Q: The target is a bacterial HicA family toxin from a type II toxin-antitoxin system: MKKYSSNKDINMLVRILLKKKGWSIKQGRHPRLITPSGIKITVPSTPSDCRAFKSFKMDIRRLKEL

The starting antibody Fv, numbered sequentially along each chain, is: VH: QVQLVQSGGEVKKPGASVKVSCKASGYTSNKDLNSWVRQAPGQGLEWMGWIIAYFGNLKYAQKVQGRVSMTIDTHTSTANMELRSLRSDDTAVYYCAKLLIIDEDGGKPRPKYVWGQGTTVTVSS VL: DVVMTQSPLSLPVTLGQPASISCRSSQSLENSDGSPYLSWFQQRPGQSPRRLIYKVSIRDSGVPDRFSGSGSGTDFTLKISRVEAEDVGVYYCMQFLGSLMTFGGGTKVEIK

Predicted starting complex, target first:
């Protein structure tokens, strides 16, 4: 599987989501994960903040409730 | 409590533009989903588009694509919708709506769907 | 594009009796995140819409438990177990899939 982030936990979450129906990723200057509802979220590719995974996970959880 | 207050009604001629504003009060977030829905007289609800400022996400309904612009002013917590090249069939009540996640009482986060009071736009020759 | 079809268009009901409103989508709303993104809205006469139900069956905060939602695939139902006077209005289903939001045509609930 392609590496999407230098953060191991972010990579794991992205890889898990991309195996699910309706999830996809758009390549480009800033890779973006696309939810089944069609909302795009930037994947933190080189996060320097130790809280980056928690923030990303919360954004995913929030988008699933939309 | 989140409330959405919209700008006042307008009467326009065909070919003009209209801008409807929607100011949020109370706790809101740049991650909220903001949508616009219109209702022609005696008709059902018609979705026009949505925007999430934080994620840079924007989608317009095909029927209004090319004539509509939706923006969020995060400083004033105000959503704006501009509809250009107005036609008589654009006569409707225009609603803004906001879908947000609330963490009430320190408990489990839950979604909430809030609507503005509506703005009547009349397009007549 | 997904088409949302509601029935009936008009539903006269006696106070205290149940009401049932159907919503059908032109394609399956099933997704891998769990329940479909299918919502129900109420619009009382002269008022803005209000969401009642989201994700098929979850009531919004402050919505009375006489409202319930069910369904899967392409077929969804809103039920009111005992209609009260304040339940008069138009009810809409809505789906959110593939970045598009689509409302049904509405069902007008009236007291007869």
């Amino acid at each position: 599987m392609k590496k999407y982030s230098s953060n191991k936990d972010i990579n794991m979450l992205v890889r898990i989501l991309l195996k699910k129906k309706g999830w996809s990723i758009k390549q480009g200057r800033h890779p973006r994960l696309i939810t089944p509802s069609g909302i795009k979220i930037t994947v933190p590719s080189t996060p320097s903040d130790c809280r980056a995974f928690k923030s990303f996970k919360m954004d995913i959880r929030r988008l699933k409730e939309l | 409590q989140v409330q959405l207050v919209q700008s006042g009604g307008e009467v326009k001629k065909p070919g003009a533009s209209v801008k409807v504003s929607c100011k949020a009060s109370g706790y809101t977030s740049n991650k909220d989903l903001n949508s616009w829905v219109r209702q022609a007289p005696g008709q059902g609800l018609e979705w026009m588009g949505w925007i999430i400022a934080y994620f840079g996400n924007l989608k317009y309904a095909q029927k209004v694509q090319g004539r509509v612009s939706m923006t969020i002013d995060t400083h004033t917590s105000t959503a704006n919708m501009e509809l250009r090249s107005l036609r008589s069939d654009d006569t409707a009540v225009y609603y803004c709506a906001k879908l947000l996640i609330i963490d009430e009482d320190g408990g489990k986060p839950r979604p909430k769907y809030v609507w503005g009071q509506g703005t009547t736009v009349t397009v007549s020759s | 594009d997904v088409v949302m079809t509601q029935s009936p268009l008009s539903l006269p009901v006696t106070l205290g009796q149940p009401a049932s409103i159907s919503c059908r989508s032109s394609q399956s709303l099933e997704n891998s995140d769990g329940s479909p993104y299918l919502s129900w809205f109420q619009q009382r006469p002269g008022q803005s819409p209000r969401r009642l139900i989201y994700k098929v069956s979850i009531r919004d905060s402050g919505v009375p438990d006489r409202f319930s939602g069910s369904g899967s695939g392409t077929d969804f139902t809103l039920k009111i177990s005992r209609v009260e006077a304040e339940d008069v209005g138009v009810y809409y289903c809505m789906q959110f899939l593939g970045s598009l939001m689509t409302f049904g045509g509405g069902t007008k609930v009236e007291i007869k």

A: All structures and effects here are model predictions, and none has been tested experimentally.

Q: What does VH N57S + VL S99A do?

A: It is predicted to strengthen binding and becomes the baseline. In CDR-H2, VH Ser57 keeps asparagine's hydrogen bond to the toxin's Lys40 backbone, with less packing. In CDR-L3, VL Ala99 keeps the backbone bond to toxin Ser37, which needs no hydroxyl. No new contact explains the gain.

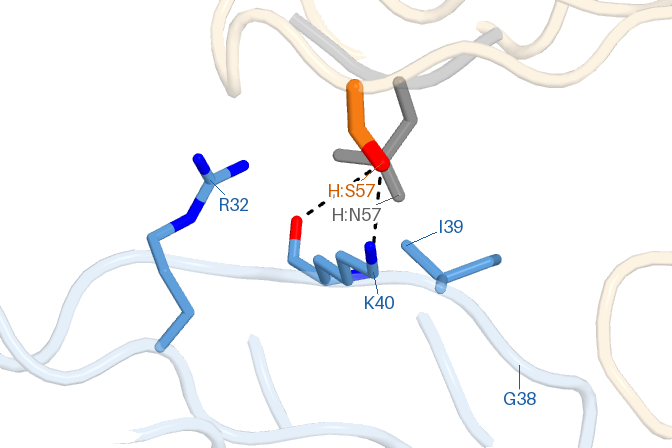
VH N57S near toxin Lys40, with the old side chain gray, the new one orange and target residues blue. Dashes in these pictures mark polar contacts in a single prediction; the discussion ignores those that don't recur across predictions.

Q: And VH S57Y + VL N31K?

A: This mutant scores far below the baseline and has no reliable pose. Tyrosine may crowd toxin Lys40, or the CDR-L1 lysine, replacing a residue that grazes toxin Pro36, may be repelled by this basic target.

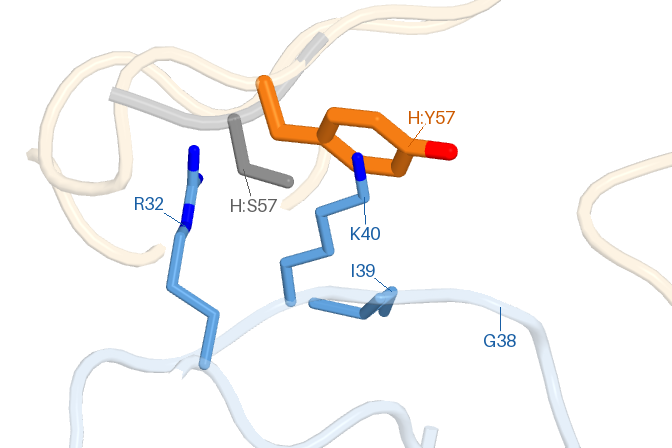
VH S57Y beside toxin Arg32 and Lys40.

Q: What about VH S29D + VH S57E?

A: The predicted effect is negative. VH Asp29 in CDR-H1 gains a salt bridge to toxin Arg62, and VH Glu57 one to toxin Arg32, but the Lys40 backbone bond disappears. Exposed charge pairs may not repay the cost of shedding water.

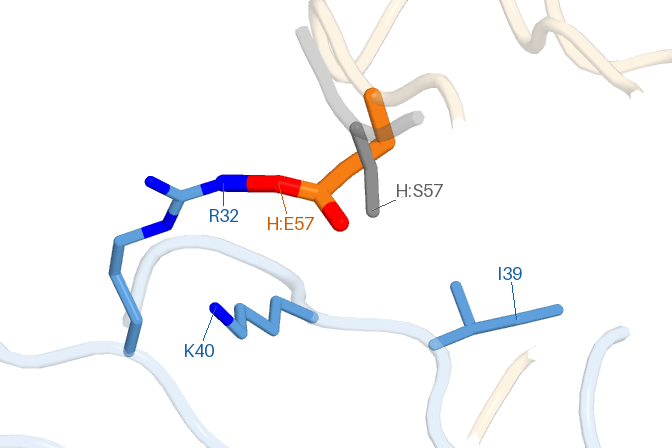
VH S57E with toxin Arg32 and Lys40.

Q: How does VH S57L + VL F96L fare?

A: The modelled interface deteriorates. VH Leu57 packs against toxin Lys40, but its side chain cannot hydrogen-bond. VL Leu96 in CDR-L3 trades toxin Ile39 for Leu66, and VH Ile52 also leaves Ile39, so that hydrophobic residue probably ends up less covered.

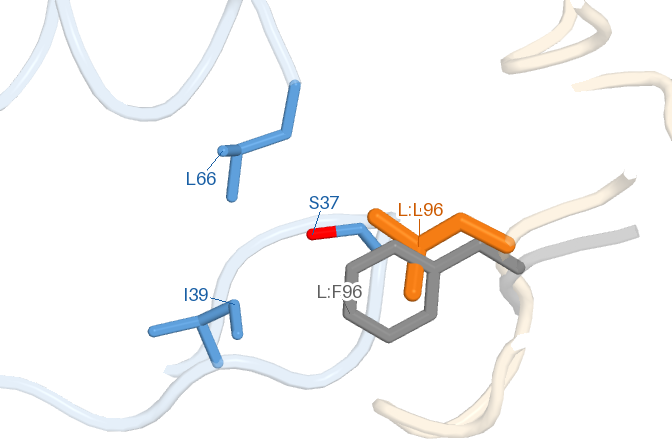
VL F96L with toxin Ser37, Ile39 and Leu66.

Q: What happens with VH I52L + VL L97V + VL A99Y?

A: It is predicted to destabilize the complex severely, leaving the pose uncertain. The original residues sit along toxin Pro36 to Ile39, where tyrosine might be too bulky, though any of the three could be responsible.

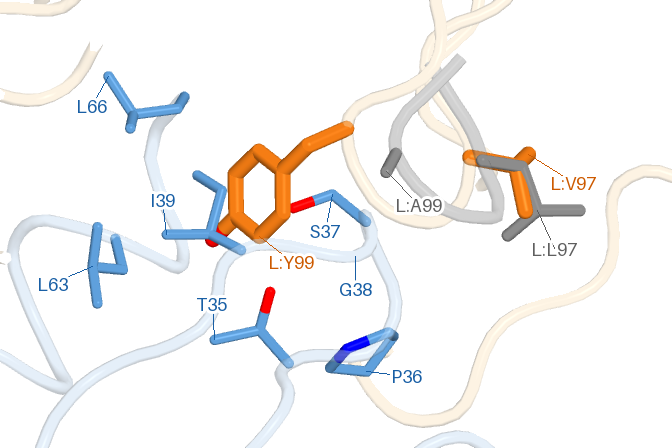
VL A99Y and VL L97V overlaid on the baseline pose, near toxin Pro36 to Ile39.

Q: And VH I102L + VL Y37K?

A: This is predicted to stabilize the complex, and both mutations carry forward. In CDR-L1, VL Tyr37 packs against toxin Ser37, Lys64 and Leu66; lysine hydrogen-bonds to that serine and the other two backbones. Its amine plausibly suits the exposed oxygens at the toxin's C-terminus. VH residue 102 makes no steady contact either way.

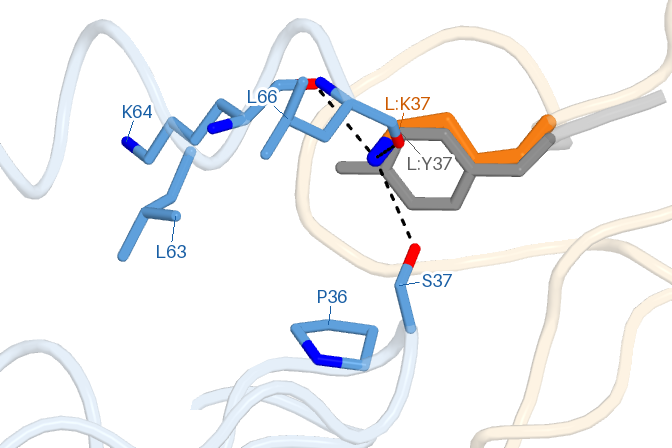
VL Y37K with toxin Ser37, Lys64 and Leu66.

Q: What does VH K31P + VL K55D do?

A: Predicted binding weakens sharply, and no dependable pose emerges. The mutations remove salt bridges from VH Lys31 to toxin Asp59 and from VL Lys55 to toxin Glu65. Aspartate would probably also repel that glutamate.

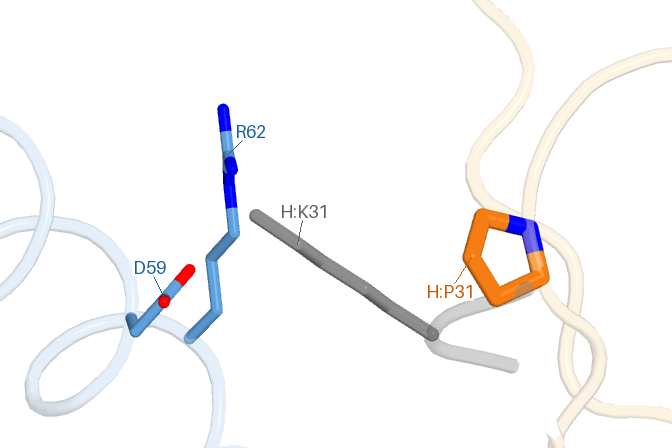
VH K31P overlaid on the baseline pose, near toxin Asp59 and Arg62.

Q: How about VH L33F + VH I101V?

A: It scores below the baseline. VH Phe33 packs on toxin Ile39 and Leu66, which leucine only brushes. However, shortening VH Ile101 in CDR-H3 loses toxin Glu65 and Leu66, leaving Arg62, and VL Lys37 loses its Leu66 backbone bond. These losses may outweigh the added packing.

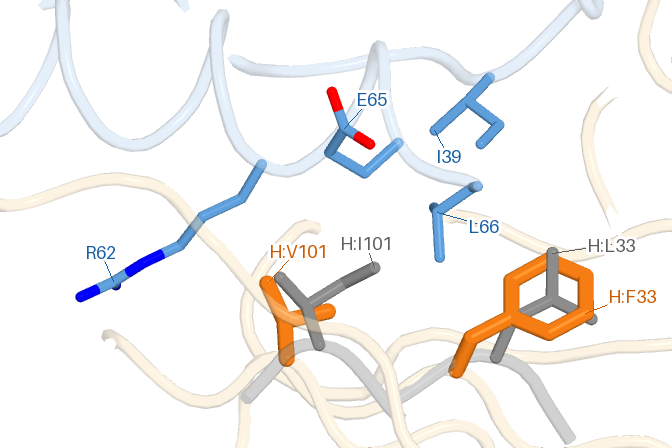
VH I101V and VH L33F with toxin Ile39, Arg62, Glu65 and Leu66.

Q: And VH S57G + VL F96Y?

A: The modelled interface deteriorates. VH Gly57 lets go of toxin Lys40, while VL Tyr96 keeps toxin Leu66 but loses Ser37 and Ile39. Several VL contacts with toxin Pro36 vanish too, perhaps because the added hydroxyl shifts the fit.

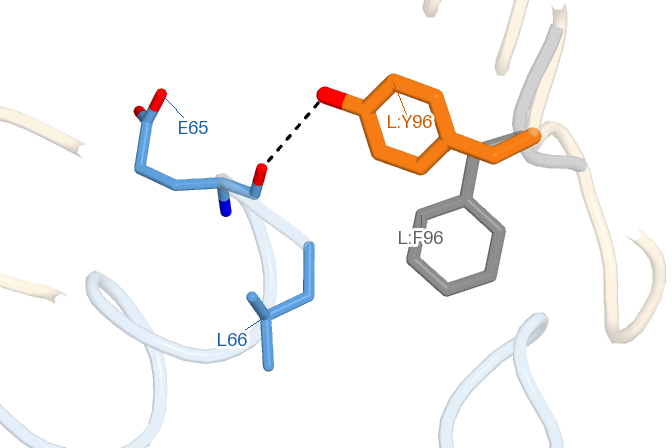
VL F96Y near toxin Glu65 and Leu66, with the baseline overlaid on the mutant's pose.

Q: What about VH I101V + VL Y54N?

A: The predicted effect is strongly negative. Valine again retains only toxin Arg62, and VH Leu99 loses toxin Leu66. Framework position VL 54 only skims toxin Glu65 either way, so its ring may help by supporting nearby loops.

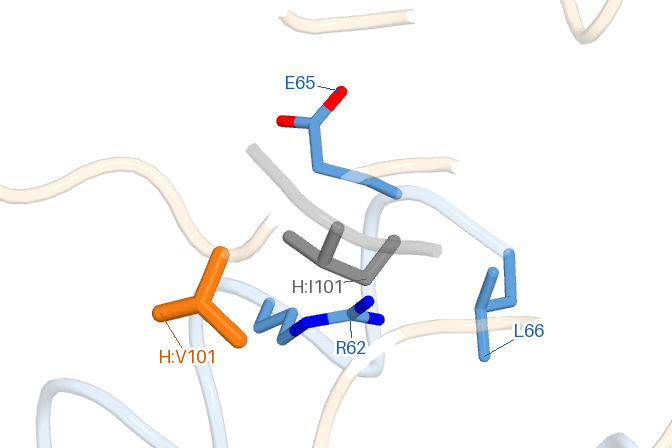
VH I101V with toxin Arg62, Glu65 and Leu66.

Q: How does VH I52T + VH S57N + VL K37F fare?

A: It is predicted to weaken binding. VH Thr52 loses toxin Ile39, while VH Asn57 holds Lys40 as serine does. VL Phe37 packs broadly but cannot make lysine's hydrogen bonds, consistent with that site preferring a donor.

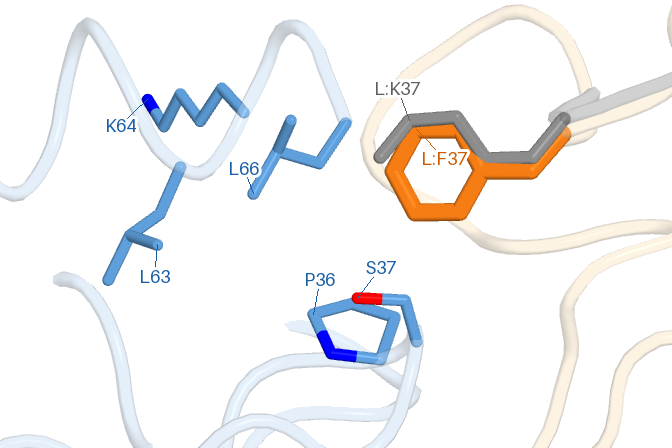
VL K37F with toxin Ser37, Lys64 and Leu66.

Q: And VH I101A + VH P109Y + VL G98R?

A: It scores about level with the baseline, which stays. VH Ala101 gives up nearly all its packing, but VH Tyr109 covers toxin Arg62 as well as proline's partner Glu65, possibly compensating. VL Arg98 preserves glycine's backbone bond to toxin Pro36.

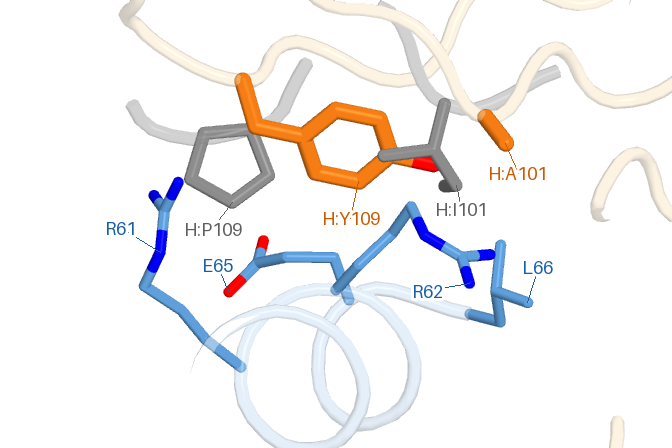
VH P109Y and VH I101A with toxin Arg62, Glu65 and Leu66.

Q: What does VH S57D + VL F96N do?

A: The modelled interface deteriorates badly. VH Asp57 keeps serine's contacts and adds a salt bridge to toxin Lys40. VL Asn96 bonds to the toxin's Leu66 backbone but loses the Ser37 bond and the ring's packing on Ser37, Ile39 and Leu66, which seems the likelier cause.

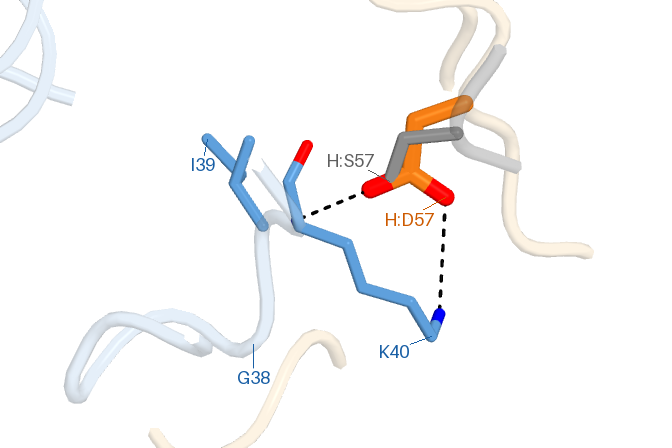
VH S57D with toxin Ile39 and Lys40.

Q: What about VH L100F + VL S32D + VL V56A?

A: This is predicted to strengthen binding and becomes the baseline. VL Ser32 in CDR-L1 contacts toxin Lys20 and Lys21. Aspartate gives up Lys21, forms a salt bridge with toxin Lys64, and takes over VL Asp33's contacts with toxin Trp23 and Pro36. An acid plausibly suits this basic patch. VH Phe100 only grazes toxin Leu66 and VL Ala56 has no steady contact, though either could contribute.

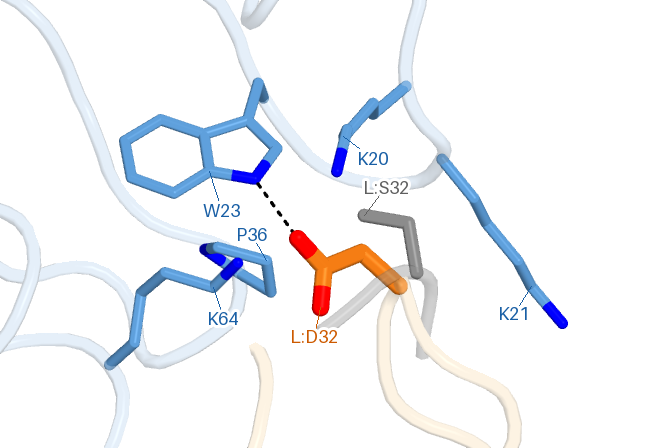
VL S32D with toxin Lys20, Trp23 and Lys64.

Q: And VH I52L + VH D103Y?

A: It scores far below the baseline. VH Leu52 still touches toxin Ile39, but neighboring VH Phe55 and VH Gly56 lose their backbone bonds to toxin Arg32. VH Tyr103 swaps a salt bridge with toxin Arg62 for packing on Met58. Either loss could matter.

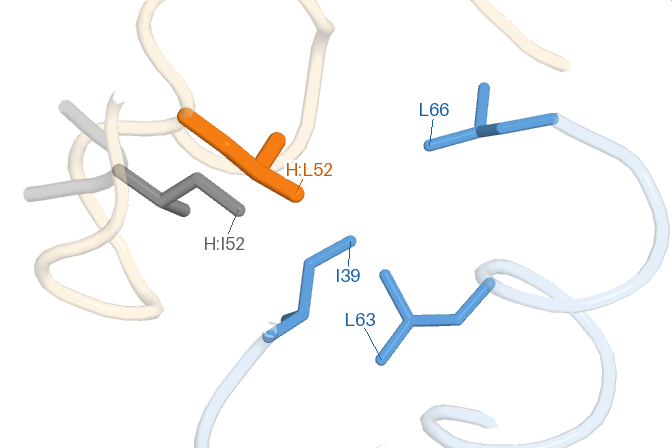
VH I52L with toxin Ile39, Leu63 and Leu66.

Q: How does VH G107V + VL G98E fare?

A: The predicted effect is negative. VL Glu98 loses the backbone bond to toxin Pro36 that arginine keeps, so side-chain size alone seems an unlikely cause. VH Val107 loses a faint touch on toxin Arg61, and the VH Asp103 salt bridge and VH Pro109 packing disappear, suggesting CDR-H3 shifts.

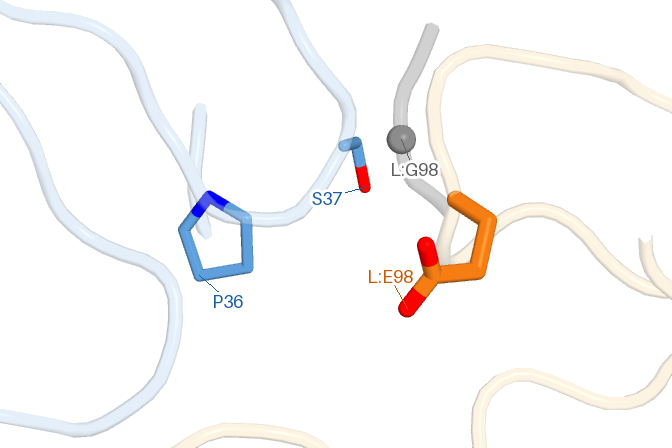
VL G98E near toxin Pro36 and Ser37.

Q: Which design comes out best?

A: The one carrying VH N57S + L100F + I102L and VL S32D + Y37K + V56A + S99A. It scores far above the start, with moderate confidence in its modelled interface: VH: QVQLVQSGGEVKKPGASVKVSCKASGYTSNKDLNSWVRQAPGQGLEWMGWIIAYFGSLKYAQKVQGRVSMTIDTHTSTANMELRSLRSDDTAVYYCAKLFILDEDGGKPRPKYVWGQGTTVTVSS VL: DVVMTQSPLSLPVTLGQPASISCRSSQSLENDDGSPKLSWFQQRPGQSPRRLIYKASIRDSGVPDRFSGSGSGTDFTLKISRVEAEDVGVYYCMQFLGALMTFGGGTKVEIK

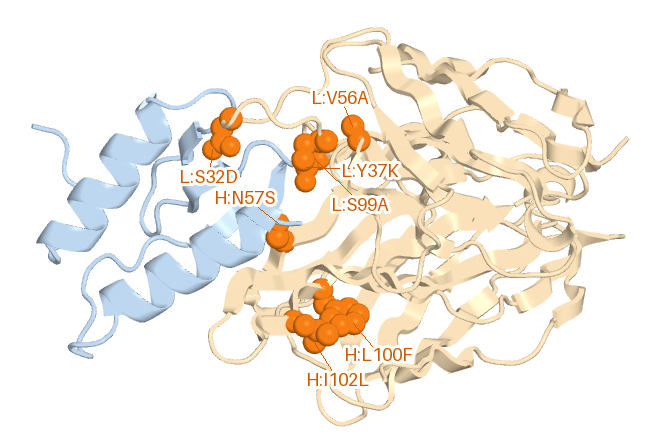
The final complex, with the target pale blue, the binder pale orange and mutated side chains as orange spheres.

Q: What does this target want from a binder?

A: The predictions favor hydrophobic cover for toxin Ile39, Leu63 and Leu66, supplied by VH Trp50, Ile52, Phe55 and Leu99 and VL Phe96. They also favor packing on toxin Arg62 and Glu65, from VH Ile101 or perhaps a ring at VH 109.

Around that core, they favor a small hydrogen-bonding residue at VH 57, lysine at VL 37, and intact CDR-L3 backbone bonds to toxin Pro36 and Ser37. The preferred charge pairs are VH Lys31 with toxin Asp59, VL Lys55 with Glu65, VH Asp103 with Arg62 and VL Asp32 with Lys64.

They disfavor replacing VH Ile52 or VL Phe96, shortening VH Ile101 without compensation, and adding salt bridges at the expense of packing or backbone bonds. Since every mutant combines mutations, these preferences for individual positions remain inferences.